# Substitutions in a minibinder against a DUF4258 domain-containing protein

The target was a bacterial DUF4258 domain-containing protein, possibly a single domain of a longer chain. Its site spanned strands, loops and a helical patch, offering both charged and hydrophobic side chains.

Target sequence: MECDTLEFSRHALMKMFTRGITVDDIRSIVNLGEIINDYPDDKPLPSALLLGFIDNKPLHVVLARDIQKKHCIIVTAYVPDIALWQADFKTRKQ

The starting design was a 90-residue minibinder: QRLAYTELRFRLTEDGDYYNLDVTVRFRGGRVERERYTSSRPQRLLDEAVAVLDDLIADVPEGEEVDKEALLAALAALQADVAAIIAAHQ

Binder helix 1 supplied much of the interface, reaching from target Y39 past Y78, L84 and W85 to the basic pair K15 and R19. The strand and loop before it met target D42 and K43, while binder helix 2 lay beside target A83 and R92.

All structures and changes in binding were computed, and none was checked by experiment. Each design was built on, and compared with, the best one so far, called the baseline.

## Design 1: I57H

Binder I57, in helix 1, rested against target D81 and L84. With histidine there, predicted affinity fell. H57 only grazed D81 and lost L84, probably because a flat, polar ring fitted against leucine less well than a branched hydrocarbon did. The baseline kept I57.

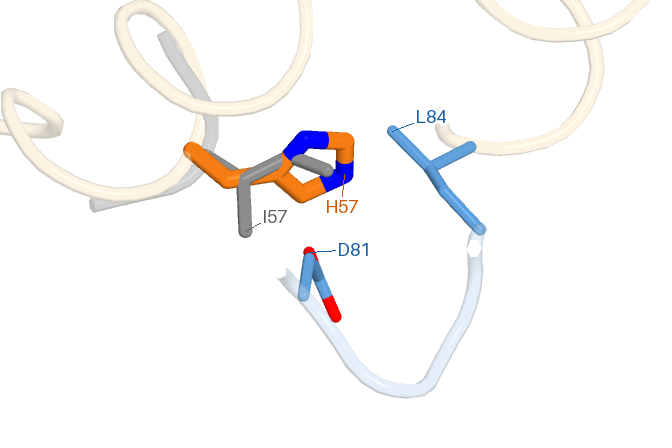
I57H beside target D81 and L84, with the old side chain gray, the new one orange and target residues blue. The close-ups each come from a single predicted structure, whose polar contacts are dashed; the discussion ignores those that don't recur across predictions.

## Design 2: L72Y

Tyrosine replaced binder L72, a helix 2 residue in light contact with target A83 and L84. The predicted effect was negative, and L72 stayed. Y72 pressed against both and hydrogen-bonded to target D81, but binder D54 lost its hydrogen bond to the D81 backbone, and binder D59 its salt bridge to target R19. The larger ring may have displaced helix 1.

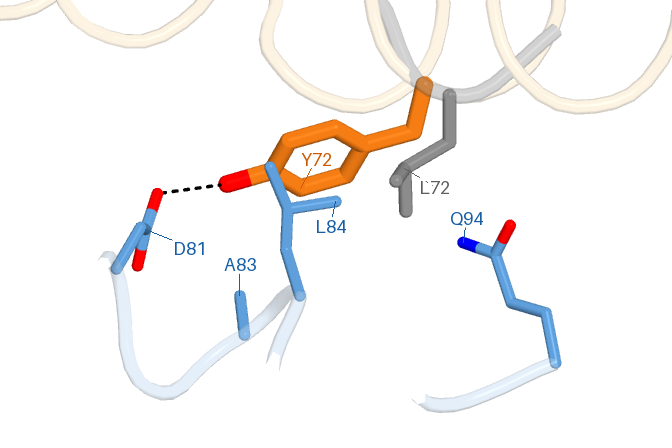
L72Y with target D81, A83, L84 and Q94.

## Design 3: S39N and L75M

Binder S39, in strand 3, hydrogen-bonded to target D42, and binder L75, in helix 2, leaned on target R92. With asparagine and methionine in their respective places, the design was expected to be a much weaker binder. It could not be placed reliably on the target, so contacts offered no explanation, and neither substitution could be blamed alone. Both were dropped.

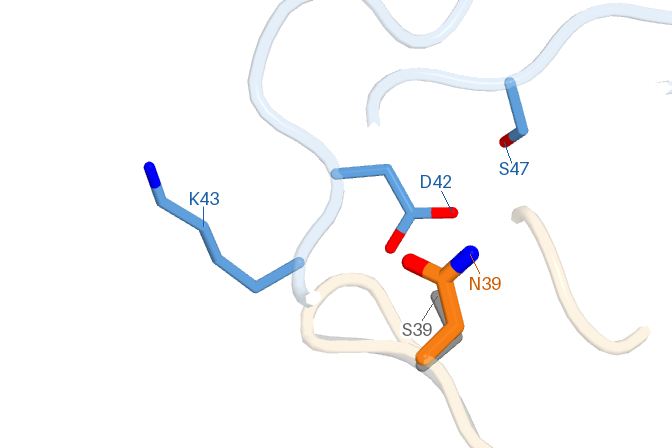
S39N, laid onto the earlier design's pose, near target D42, K43 and S47.

## Design 4: E48Y

Binder E48, in helix 1, brushed target V62, V75 and T76. When it became tyrosine, predicted affinity fell sharply. No dependable bound arrangement emerged, so a poor fit for the rigid ring was only a conjecture. The baseline was unchanged.

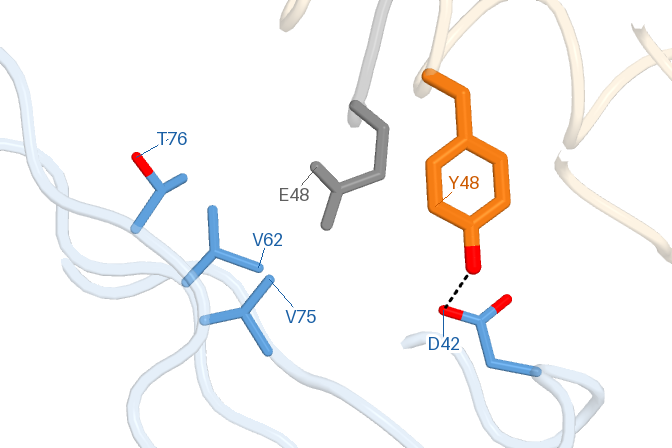
E48Y with target D42, V62, V75 and T76.

## Design 5: L75Q

Glutamine replaced binder L75, which lay against target R92. This substitution was expected to reduce affinity greatly and was discarded. Q75 hydrogen-bonded to the backbone of target K93, and binder D54 gained a bond to target W85, while binder D55 lost its packing against target K15. The added polar contacts apparently could not replace leucine's hydrophobic surface.

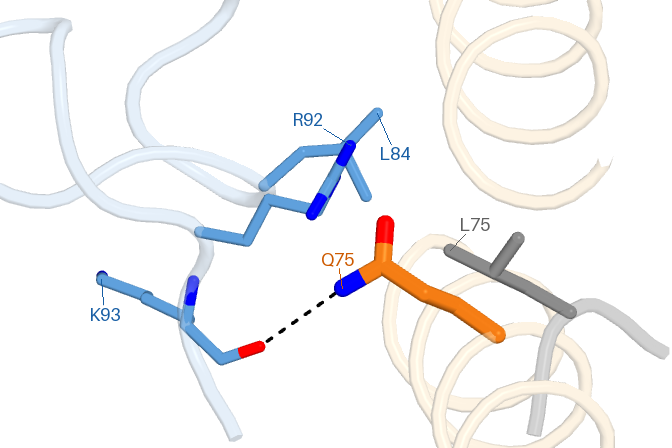
L75Q near target L84, R92 and K93.

## Design 6: D54E

Binder D54, in helix 1, contacted target Y78 and hydrogen-bonded to the backbone of target D81, close to that residue's own negative charge. Lengthening it to glutamate was expected to enhance affinity greatly.

E54 kept the backbone bond, added a hydrogen bond to target W85 and nestled among target Y78, P80, D81 and L84. The close approach of like charges disappeared. One extra methylene probably carried the carboxylate to a better position, outweighing lost contacts between binder V50 and target R92 and between binder A51 and target Y78. This design became the baseline.

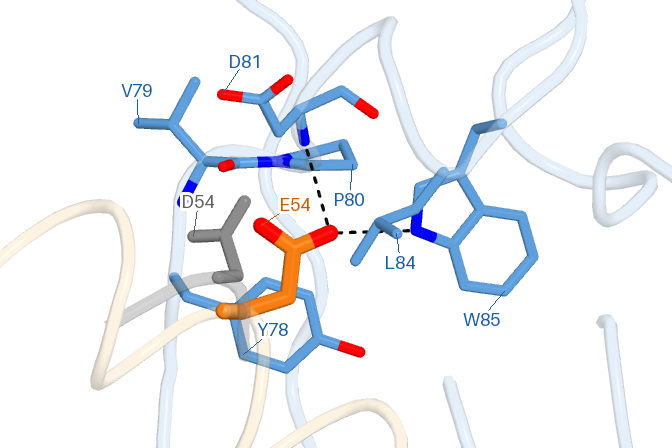
D54E among target Y78, V79, P80, D81, L84 and W85.

## Design 7: V50W

Binder V50, a helical turn from E54, sat against target W85. With tryptophan in its place, the predicted effect was strongly negative. W50 reached target L84 and R92 but lost W85, suggesting that the indole was too large for the space valine had occupied. V50 was retained.

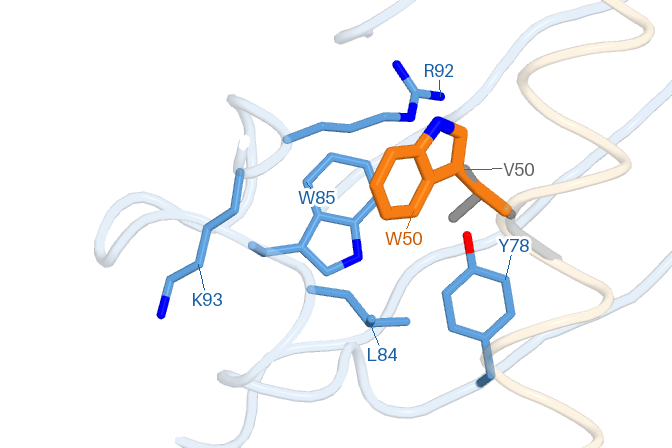
V50W with target Y78, L84, W85, R92 and K93.

## Design 8: A51V

Valine replaced binder A51, which skimmed target T76 and Y78 from helix 1. Predicted affinity was essentially unchanged. V51 met target V62, and nearby gains included a hydrogen bond from binder D55 to target T76, but binder S39 and S40 each lost a bond to target D42. Gains and losses plausibly cancelled, and the baseline kept alanine.

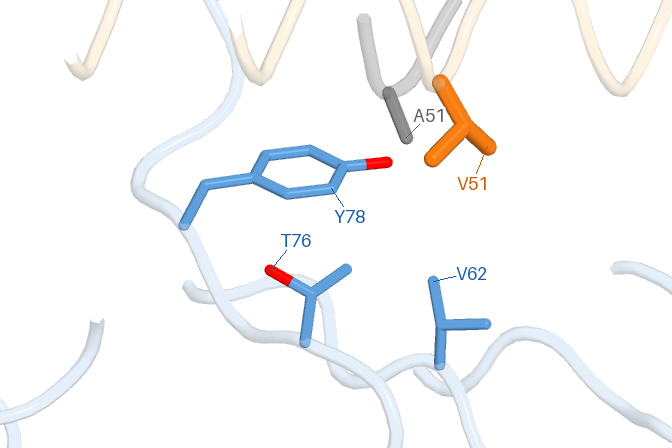
A51V beside target V62, T76 and Y78.

## Design 9: L71M and Q79D

In binder helix 2, L71 had no persistent contact with the target, and Q79 only grazed target R92 and Q94. With methionine at 71 and aspartate at 79, the design was expected to be a stronger binder.

D79 formed a salt bridge with target R92, M71 still had no lasting partner, and binder L53 lost contact with target L84. The new charge pair was the likelier cause, although neither substitution was tested alone. Both joined E54 in the baseline.

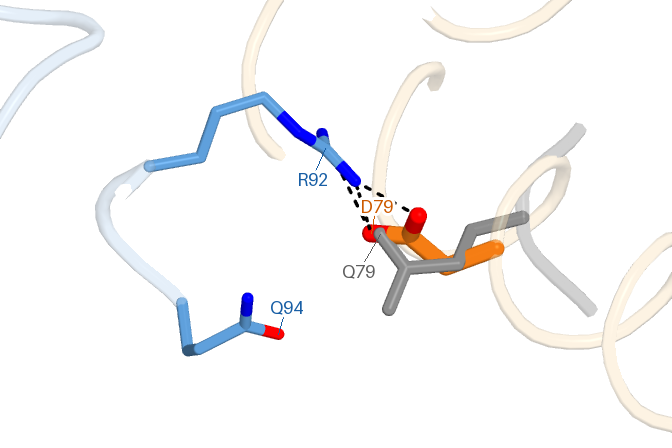
Q79D with target R92 and Q94.

## Design 10: D47N

Binder D47, in helix 1, lay against target N37 and Y39 and hydrogen-bonded to both. Exchanging its carboxylate for an amide was expected to reduce affinity. N47 lost both bonds and made only faint contact with target N37, Y39 and L49. The backbone hydrogen bond from binder Q43 to target Y39 also disappeared. Aspartate, with two accepting oxygens, probably matched these partners better, and it stayed.

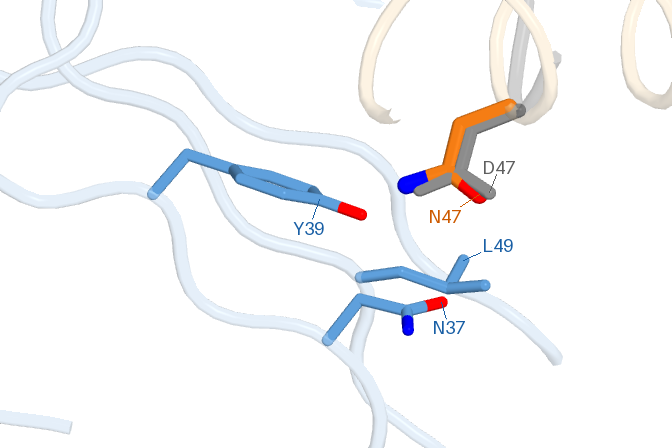
D47N near target N37, Y39 and L49.

## Design 11: V50F

Phenylalanine replaced binder V50, the neighbor of target W85. Predicted affinity fell steeply. F50 contacted target L84, W85 and R92, and that arginine now paired with binder D47 instead of D79. As with tryptophan, aromatic bulk seemed to disturb a region that suited valine. The substitution was dropped.

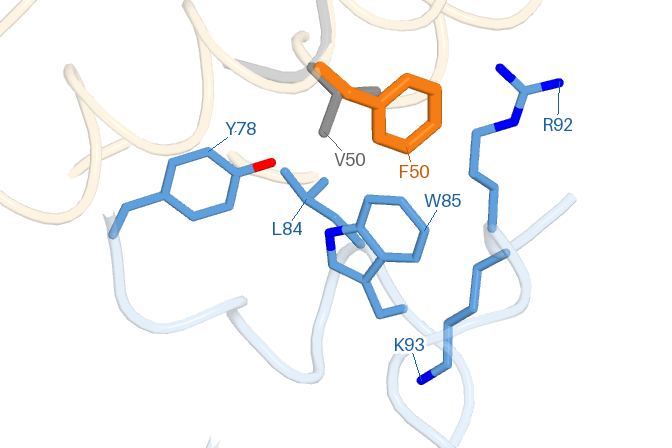
V50F with target Y78, L84, W85, R92 and K93.

## Design 12: D47T and E54Q

Threonine replaced binder D47, the partner of target N37 and Y39, while glutamine replaced binder E54, which bonded to target W85 and the D81 backbone. The predicted effect was about neutral.

T47 gave up aspartate's hydrogen bonds and touched target V62. Q54 preserved glutamate's contacts and added a bond to the backbone of target V79, as an amide can donate hydrogen bonds too. A gain at 54 may have offset a loss at 47, but the pair left this unresolved. Neither was carried forward.

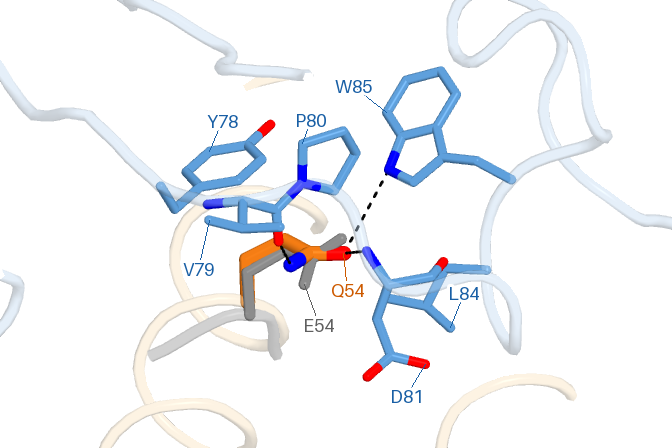
E54Q among target Y78, V79, P80, D81, L84 and W85.

## Design 13: D55G and L75E

Binder D55 hydrogen-bonded to target H11 and formed a salt bridge with target R19, while binder L75 now lightly touched target L84 and R92. With glycine at 55 and glutamate at 75, the design was expected to be a far weaker binder.

G55 lost both polar interactions, although E75 gained a salt bridge to target R92. Glycine may also have destabilized helix 1, and L75Q had already suggested a cost for polarity at 75. Either substitution could have contributed, and both were discarded.

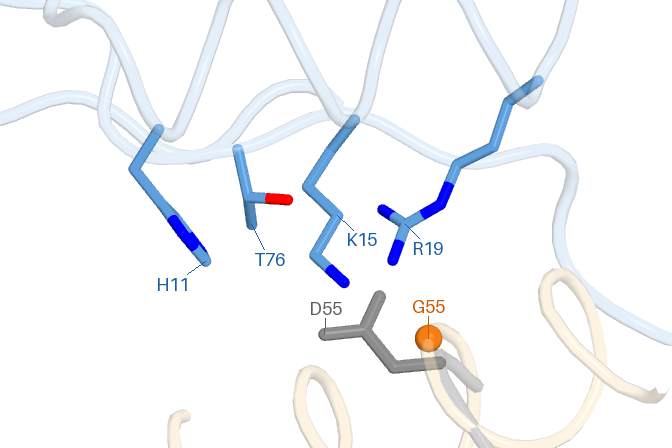
D55G near target H11, K15, R19 and T76.

## Design 14: L72F

In this baseline, binder L72 rested on target L84. The predicted effect of phenylalanine was strongly negative. F72 contacted target A83 and L84, but binder K68 lost A83 and binder I57 lost L84. Binder E54 also came close to the like charge of target D81. As with tyrosine, the ring appeared to gain contacts at its neighbors' expense, and leucine stayed.

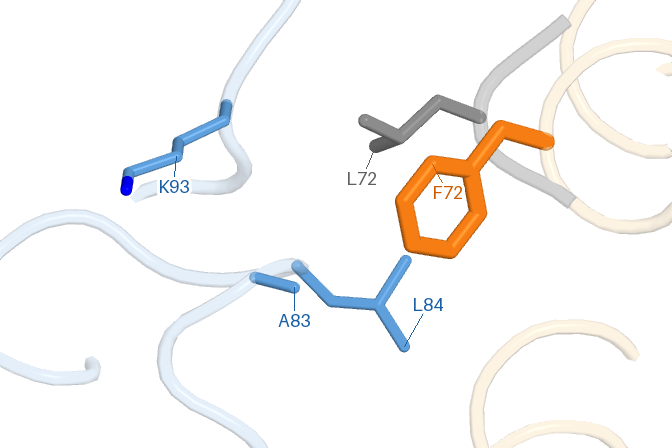
L72F beside target A83, L84 and K93.

## Design 15: I57T

Threonine replaced binder I57, still seated against target D81 and L84. Predicted affinity fell by a wide margin. T57 had no sustained contact with the target, and binder K68 lost target A83. Together with I57H, this suggested a need for isoleucine's nonpolar reach, which the baseline retained.

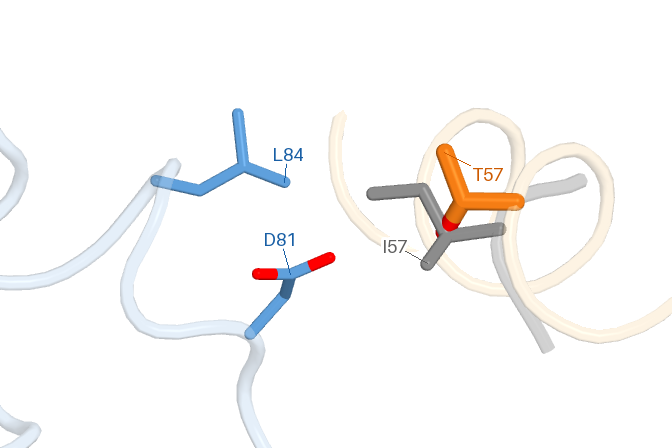
I57T with target D81 and L84.

## Design 16: E48M

Binder E48 by now made no consistent contact with the target. When methionine replaced it, predicted affinity rose. M48 lightly touched target V62 and V75. Binder R41 gained contact with target Y39, and binder R44 settled against target S47, trading its hydrogen bond to that residue for one to the backbone of target L63.

A flexible, uncharged chain probably suited the two valines better than glutamate or rigid tyrosine, though such light contact explained the gain only partly. The substitution was kept.

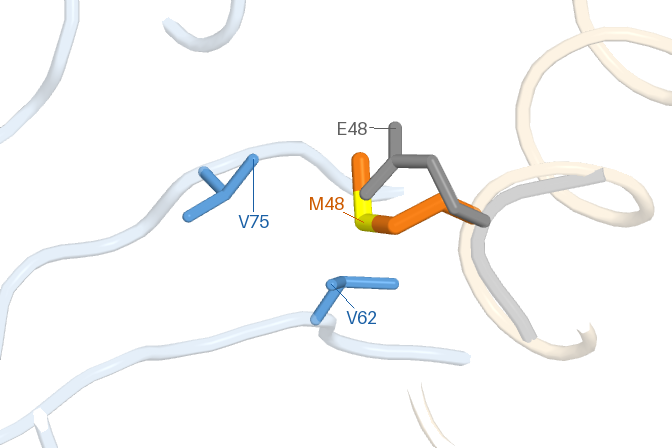
E48M near target V62 and V75.

## The final design and what the target favored

Design 16, carrying E48M, D54E, L71M and Q79D, was the best overall. It was expected to be a much stronger binder than the starting design, and its interface was modelled with confidence.

Final sequence: QRLAYTELRFRLTEDGDYYNLDVTVRFRGGRVERERYTSSRPQRLLDMAVAVLEDLIADVPEGEEVDKEAMLAALAALDADVAAIIAAHQ

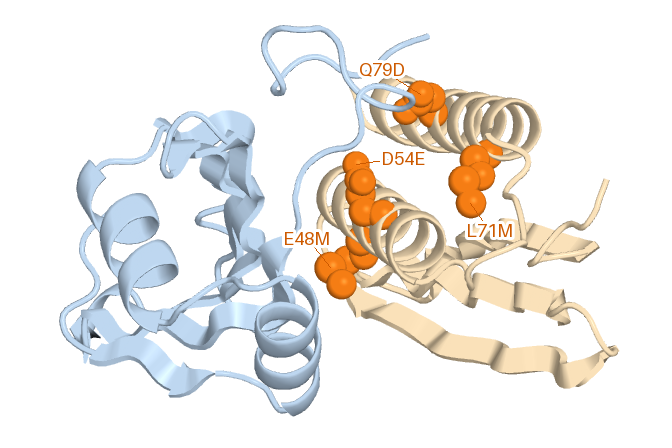
The final complex, with the target pale blue, the binder pale orange and side chains that differ from the start as orange spheres.

In binder helix 1, the predictions favored a polar side chain at 54 long enough to bond to both target W85 and the D81 backbone: glutamate, or possibly glutamine. Around it they favored aspartate at 47 for target N37 and Y39, methionine at 48 near target V62 and V75, compact valine at 50 against target W85, and isoleucine at 57 against target L84. Position 51 tolerated alanine or valine.

The preferred design also paired binder D55 and D59 with the target's K15 and R19 patch, and binder D79 with target R92. Binder S39 and S40 hydrogen-bonded to the target's D42 and K43 loop. None of these contributions was isolated.

The predictions disfavored aromatic rings at binder positions 48, 50 and 72, polar replacements for I57 or L75, and asparagine at 47, even where a substitution added contacts of its own.